# Side-chain edits in a minibinder for 8-oxo-dGTP diphosphatase

The starting design is a 68-residue minibinder modelled against a gammaproteobacterial 8-oxo-dGTP diphosphatase.

Target sequence: MKKSINVAAAIIYVDGQFLLSKRKAEQHQGNKWEFPGGKIDGEESVEQALVRELKEELGITVNQQQPFISLEFEYPEKHVSLHFQLVTQFMGQESGKEGQLVQWFNHDEIQTLEFPDANLPVLEKIKTLR

Starting binder sequence: SELALLEGAVEAIVEYFEAENPATATFTAEQEEDGTDEVDFTIDPDPGMSQEDAEDAFIDILKSNFIN

Computed backbone of the complex, before any changes:
């Protein structure tokens, strides 16, 4: 009966471009870029959580998403999962609804950005999307 | 490879955790048949720190290294 924490994150990829948000300076690894997302609440599916989180953070309605990377972290008394979903279609005009900076980057640009160290496996796999 | 990059990132998280907490951590990582990467941790707190507190501290660092 391990405690479980499940997180969904979005790799938003439209017309060869990725939409990212920037961490606030005061956060751990502040001023770095990140994939938007958040904790999966209650009985939500991964997909439902991502729709909710992206509406809250970016003001968009996700139309198409699919699994991309799943990571499982096992501890003696706890379990953490991260689900990176590829989002290829949405409606609405994206903006930083929580006051964060948001920006589109192409494949070359995204590889030059400062990410939290743990996102490096994601940055490698997105090269396959060309 | 994706797994090798994940291992490197987790090693950095372990180093940060051990610098900030009276505990040690080790891990193994493997890719499951369905493509999921799984990391198994052993966290060994020093006397005076509970297992739950050590795991919570580690998980907070881990989450901050992926998403907000």
């Amino acid at each position: 009966m391990k405690k479980s924490i499940n997180v969904a994150a979005a790799i938003i990829y439209v017309d060869g471009q990725f939409l990212l948000s920037k961490r606030k300076a005061e956060q751990h690894q502040g001023n770095k870029w990140e994939f938007p997302g958040g904790k999966i609440d209650g009985e939500e599916s991964v997909e439902q959580a991502l729709v909710r989180e992206l509406k809250e953070e970016l003001g968009i309605t996700v139309n198409q998403q699919q699994p991309f990377i799943s990571l499982e972290f096992e501890y003696p008394e706890k379990h953490v999962s991260l689900h990176f979903q590829l989002v290829t279609q949405f409606m609405g005009q994206e903006s930083g609804k929580e006051g964060q900076l948001v920006q589109w980057f192409n494949h070359d640009e995204i590889q030059t950005l400062e990410f939290p160290d743990a996102n490096l496996p994601v940055l490698e796999k997105i090269k396959t999307l060309r | 490879s994706e797994l090798a990059l994940l291992e490197g990132a987790v090693e950095a998280i372990v180093e940060y955790f051990e610098a900030e907490n009276p505990a040690t951590a080790t891990f193994t990582a493997e890719q499951e048949e369905d493509g999921t990467d799984e990391v198994d941790f052993t966290i060994d707190p020093d006397p005076g720190m509970s297992q739950e507190d050590a795991e919570d501290a580690f998980i907070d660092i881990l989450k901050s290294n992926f998403i907000n």

The binder's second strand pairs with the target strand running from Ser70 to Glu74. Its first helix rests against target Ala118, Pro121 and Glu124, while its second crosses target Tyr75 and Phe73 and leads into a short tail near target Arg23.

Every structure and binding outcome here comes from computational prediction, with nothing measured in an assay. Each design makes one edit to the parent sequence, the best-ranked binder up to that point.

## Tyrosine in place of Val39

With tyrosine in place of Val39, the design ranks far lower. The valine sits in the pairing strand, making backbone hydrogen bonds to target Glu72 and Glu74 and touching Phe73. The variant has no reliably predicted pose, so crowding by the larger ring is only an inference.

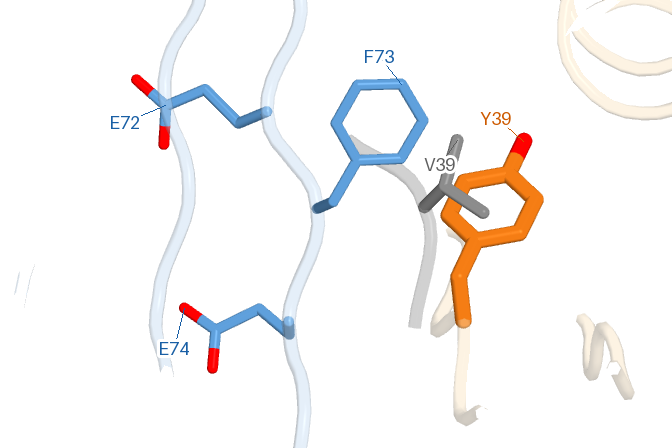
Tyrosine (orange) in place of Val39 (gray), with target Glu72, Phe73 and Glu74 in blue. These views use one predicted model apiece and draw its polar contacts as dashes; the text goes by what most predictions agree on, which may be fewer bonds.

## Arginine in place of Leu5

Arginine in place of Leu5 comes out far behind in the prediction. The leucine rests the first helix against target Pro121 and Glu124. A long, charged side chain may suit the proline surface poorly, though the variant's placement is too uncertain to tell.

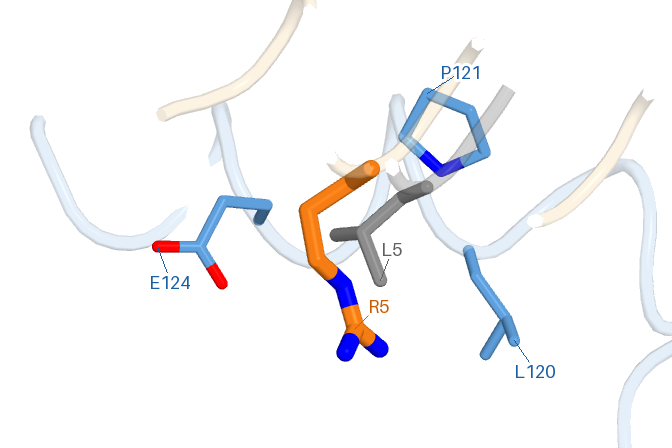
Arginine in place of Leu5, beside target Leu120, Pro121 and Glu124.

## Tyrosine in place of Glu52

Tyrosine in place of Glu52 leaves the ranking about level. From the second helix, the glutamate only grazes target Glu77 and Lys78, whereas the ring lies against both and against Lys3. The extra contact brings no clear benefit, and Glu52 stays.

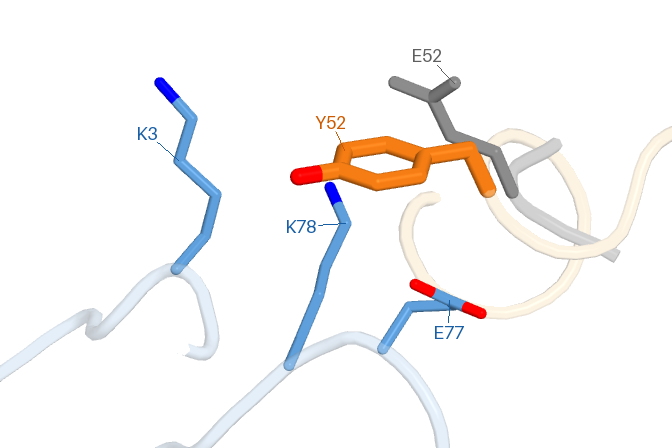
Tyrosine in place of Glu52, near target Lys3, Glu77 and Lys78.

## Isoleucine in place of Phe41

Predicted affinity is much lower with isoleucine in place of Phe41. This strand phenylalanine meets target Phe73 and Tyr75 while its backbone bonds to Glu74. The variant cannot be placed confidently; a smaller, branched side chain probably cannot fill the same aromatic cluster.

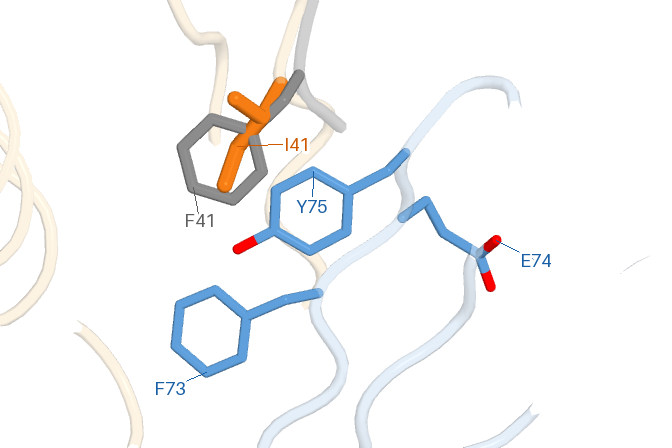
Isoleucine in place of Phe41, with target Phe73, Glu74 and Tyr75.

## Phenylalanine in place of Leu5

Phenylalanine in place of Leu5 underperforms badly in silico. No dependable pose replaces leucine's fit against target Pro121 and Glu124. Since phenylalanine is also nonpolar, shape appears to matter here as well as hydrophobicity.

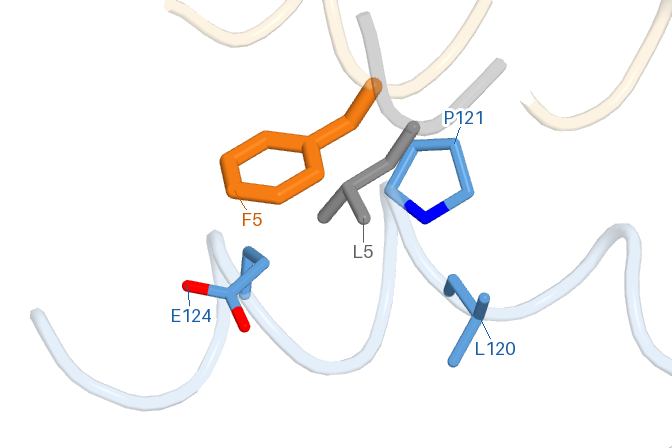
Phenylalanine in place of Leu5, beside target Leu120, Pro121 and Glu124.

## Isoleucine in place of Lys63

Isoleucine in place of Lys63 ranks far higher. The lysine, late in the second helix, scarcely reaches target Ile5 and Arg23, while isoleucine settles against target Val7. Binder Ile59 also gains contact with target Ile5, and binder Asn65 with target Ala118. A nonpolar group likely suits this aliphatic patch better than a positive charge near an arginine. The edit enters the parent sequence.

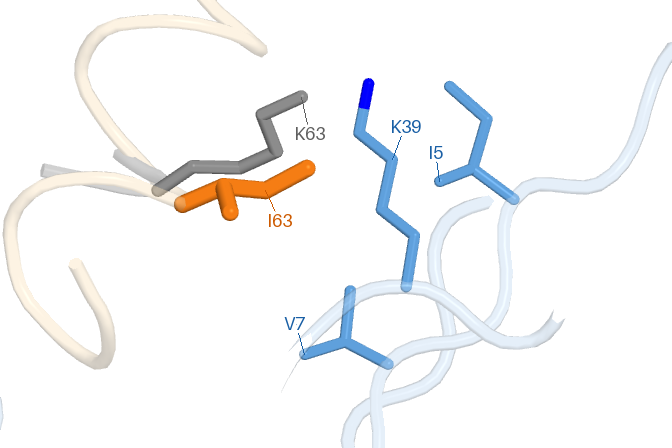
Isoleucine in place of Lys63, with target Ile5, Val7 and Lys39.

## Lysine in place of Glu55

The design with lysine in place of Glu55 falls far behind in the prediction. From the second helix, the glutamate lies along target Tyr75 to Glu77 and hydrogen-bonds to the backbone of Glu77 and Lys78. Lysine bonds to the backbone of target Pro76 instead. It cannot accept hydrogen bonds from backbone amides, which probably outweighs relieving the like-charge approach to target Glu77.

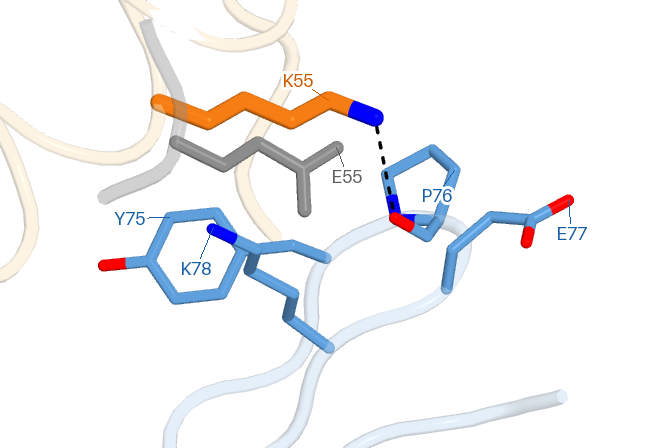
Lysine in place of Glu55, alongside target Tyr75, Pro76, Glu77 and Lys78.

## Glutamate in place of Ser64

Predicted affinity hardly changes with glutamate in place of Ser64. Near the end of the second helix, it keeps serine's backbone bond to target Arg23, adds a salt bridge to that residue and touches target His28. The cost of desolvating the charges may offset these gains, and serine is retained.

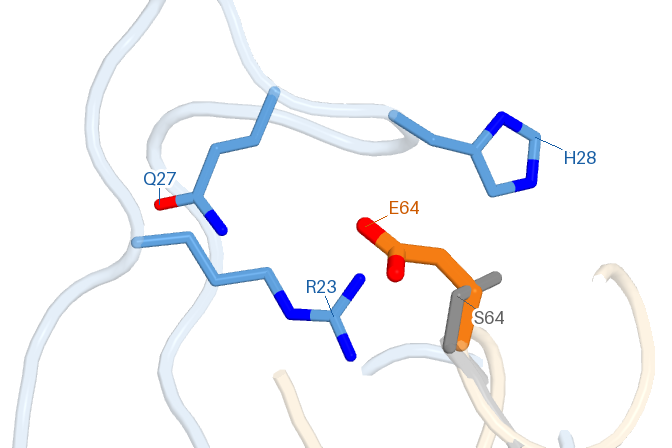
Glutamate in place of Ser64, near target Arg23, Gln27 and His28.

## Serine in place of Ile67

Serine in place of Ile67 ranks lower. The tail isoleucine covers target Val7, Gly37 and Gly38, and its backbone bonds to Arg23. Serine trades these contacts for a hydrogen bond to the backbone of target Phe35, apparently too little to repay the lost nonpolar burial.

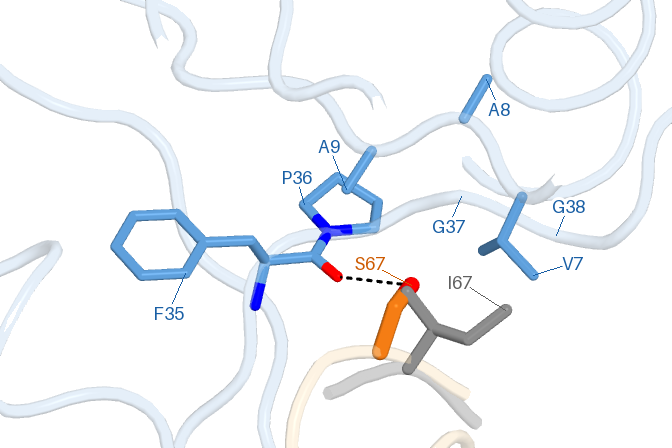
Serine in place of Ile67, with target Val7, Phe35, Gly37 and Gly38.

## Tryptophan in place of Ile59

With tryptophan in place of Ile59, the design underperforms in silico. Both side chains reach from the second helix to target Ile5, Lys78 and Val80, but tryptophan gives up Tyr75 for Lys3 and Ser4. Binder Leu5 also loses target Pro121, suggesting that the bulky ring disturbs how the binder sits.

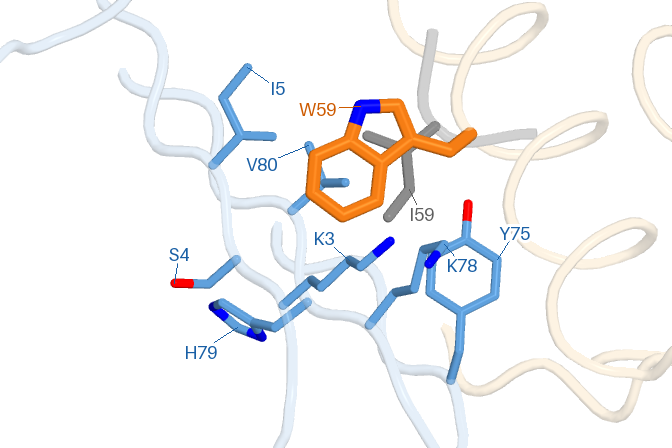
Tryptophan in place of Ile59, among target Lys3, Ser4, Ile5, Tyr75, Lys78 and Val80.

## Isoleucine in place of Asp37

Isoleucine in place of Asp37 comes out ahead in the prediction. Either residue pairs with the backbone of target Ser70 and Glu72 and touches Leu71. Isoleucine favors strand geometry and offers that leucine a nonpolar neighbor, which may explain the gain. Among other shifts, binder Leu5 reaches target Leu120. Ile37 joins Ile63 in the parent sequence.

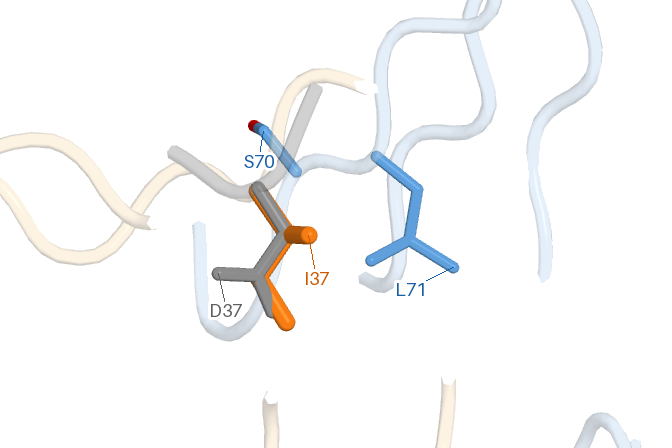
Isoleucine in place of Asp37, beside target Ser70 and Leu71.

## Aspartate in place of Glu52

Aspartate in place of Glu52 ranks about even with the parent sequence. Where glutamate makes only glancing contact, aspartate forms a salt bridge with target Lys78 but also approaches the negative charge of Glu77. The effects may cancel, and the edit is not kept.

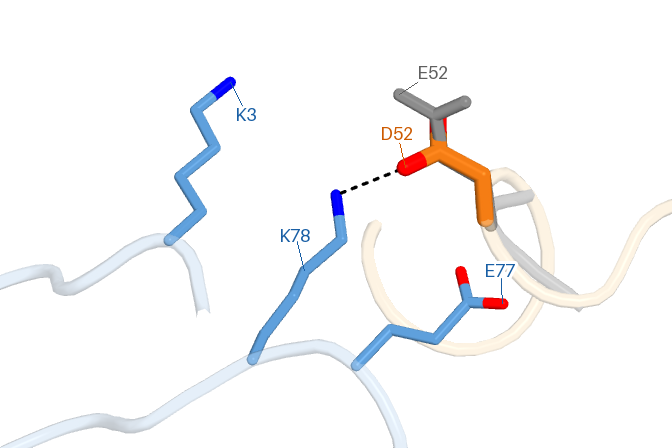
Aspartate in place of Glu52, near target Lys3, Glu77 and Lys78.

## Glutamate in place of Tyr16

The ranking holds steady with glutamate in place of Tyr16. This first-helix tyrosine has no consistent target contact, and glutamate merely brushes target His28. The position seems peripheral, and tyrosine remains.

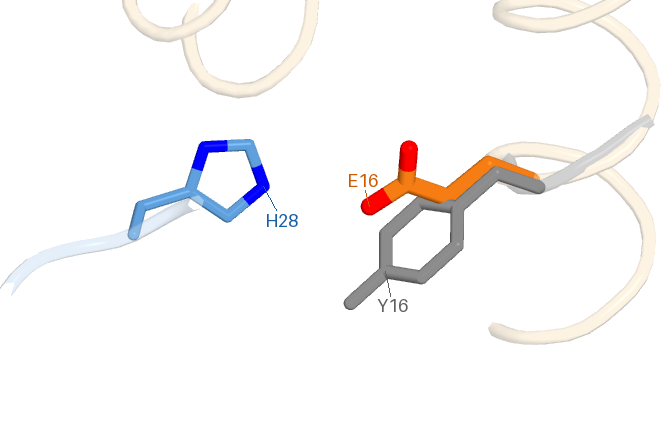
Glutamate in place of Tyr16, with target His28.

## Lysine in place of Phe66

Lysine in place of Phe66 lowers predicted affinity. The phenylalanine, ending the second helix, occupies a hydrophobic pocket of target Leu71, Phe73, Leu82, Phe84 and Ala118. Lysine only skims target Gln29 and Pro116 to Ala118, presumably because burying its charge in the pocket is costly.

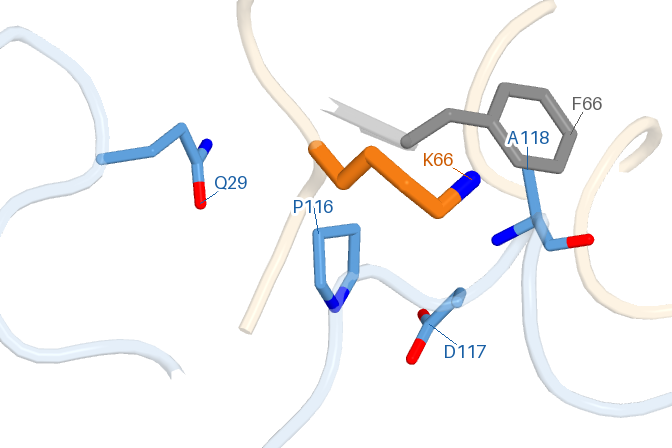
Lysine in place of Phe66, with the old binder overlaid on the new pose near target Gln29, Pro116, Asp117 and Ala118.

## Serine in place of Leu5

Serine in place of Leu5 comes out behind in the prediction. It still touches target Leu120 and Pro121 but loses Glu124. With arginine and phenylalanine also ranking lower, the site seems to prefer a medium-sized aliphatic side chain.

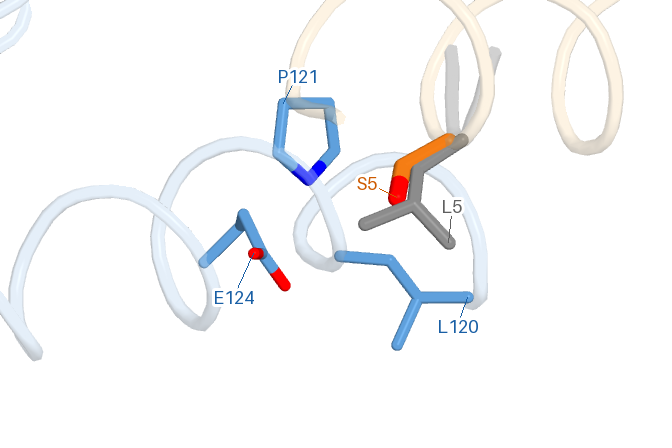
Serine in place of Leu5, beside target Leu120, Pro121 and Glu124.

## Methionine in place of Leu6

Methionine in place of Leu6 outperforms the parent sequence in silico. It keeps this first-helix position's contacts with target Leu71 and Pro121 and extends to Phe73, plausibly because an unbranched, flexible chain reaches further. Elsewhere, binder Ile37 gains target Pro121, while binder Ile67 loses its bond to target Arg23. Met6 is carried forward.

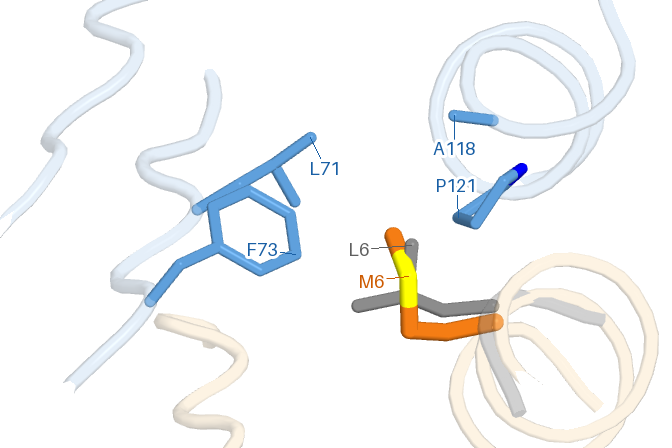
Methionine in place of Leu6, among target Leu71, Phe73, Ala118 and Pro121.

## Leucine in place of Ile37

Leucine in place of Ile37 makes little difference to predicted affinity. The backbone bonds to target Ser70 and Glu72 persist, as does contact with Leu71 and Pro121. This suggests that nonpolar character matters more here than the position of the branch. The parent sequence keeps isoleucine.

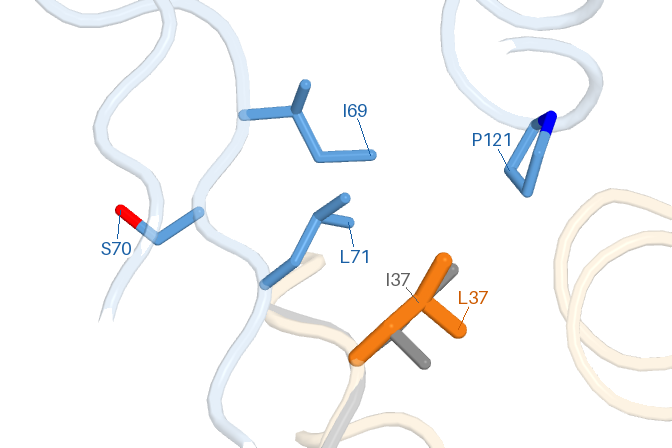
Leucine in place of Ile37, with target Ile69, Ser70, Leu71 and Pro121.

## Tyrosine in place of Thr36

With tyrosine in place of Thr36, the design ranks far lower. The strand threonine touches target Ser70, and tyrosine adds Glu72. Binder Ile37 loses target Pro121 and binder Ile63 loses target Ile5, but other contacts form. These exchanges do not clearly explain so large a drop.

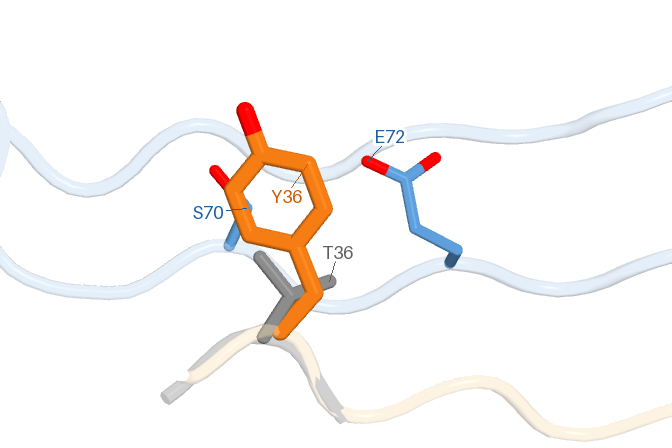
Tyrosine in place of Thr36, beside target Ser70 and Glu72.

## The design with Met6, Ile37 and Ile63

The best design carries methionine in place of Leu6 and isoleucine in place of both Asp37 and Lys63. It ranks far higher than the start, and its interface is predicted with confidence.

Final binder sequence: SELALMEGAVEAIVEYFEAENPATATFTAEQEEDGTIEVDFTIDPDPGMSQEDAEDAFIDILISNFIN

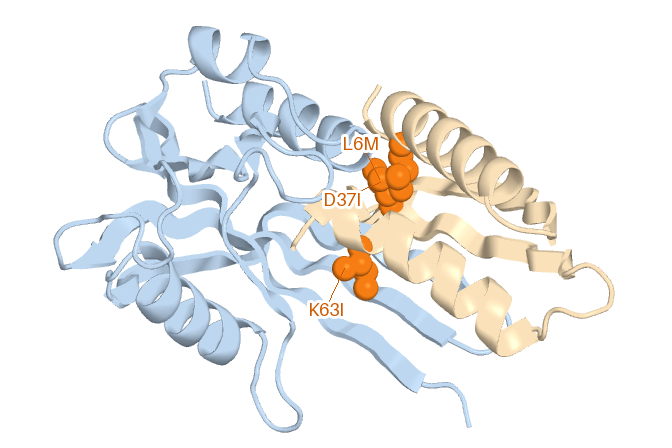
The final complex, with the target pale blue, the binder pale orange and binder Met6, Ile37 and Ile63 as orange spheres.

## What this target wants from a binder

The predictions favor a binder strand paired with target Ser70 to Glu74, surrounded by well-fitted nonpolar side chains. On that binder strand, they prefer isoleucine or leucine at 37, compact Val39 and aromatic Phe41. In the first helix, Leu5 and flexible Met6 cover the surface around target Pro121. Further along the binder, aliphatic Ile59, Ile63 and Ile67 cover the patch of target Ile5, Val7 and Val80, while binder Phe66 fills the hydrophobic pocket. The best-supported polar side chain is binder Glu55, which bonds to the backbone of target Glu77 and Lys78.

The predictions disfavor large rings at binder positions 5, 36, 39 and 59, positive charge at 5, 55, 63 and 66, serine at 5 and 67, and loss of the ring at 41. The edits tried at 16, 52 and 64 make little difference, even when they add a salt bridge. Here, additional contact alone is a poor guide to predicted affinity, and the gains come from matching nonpolar side chains to nonpolar target surface.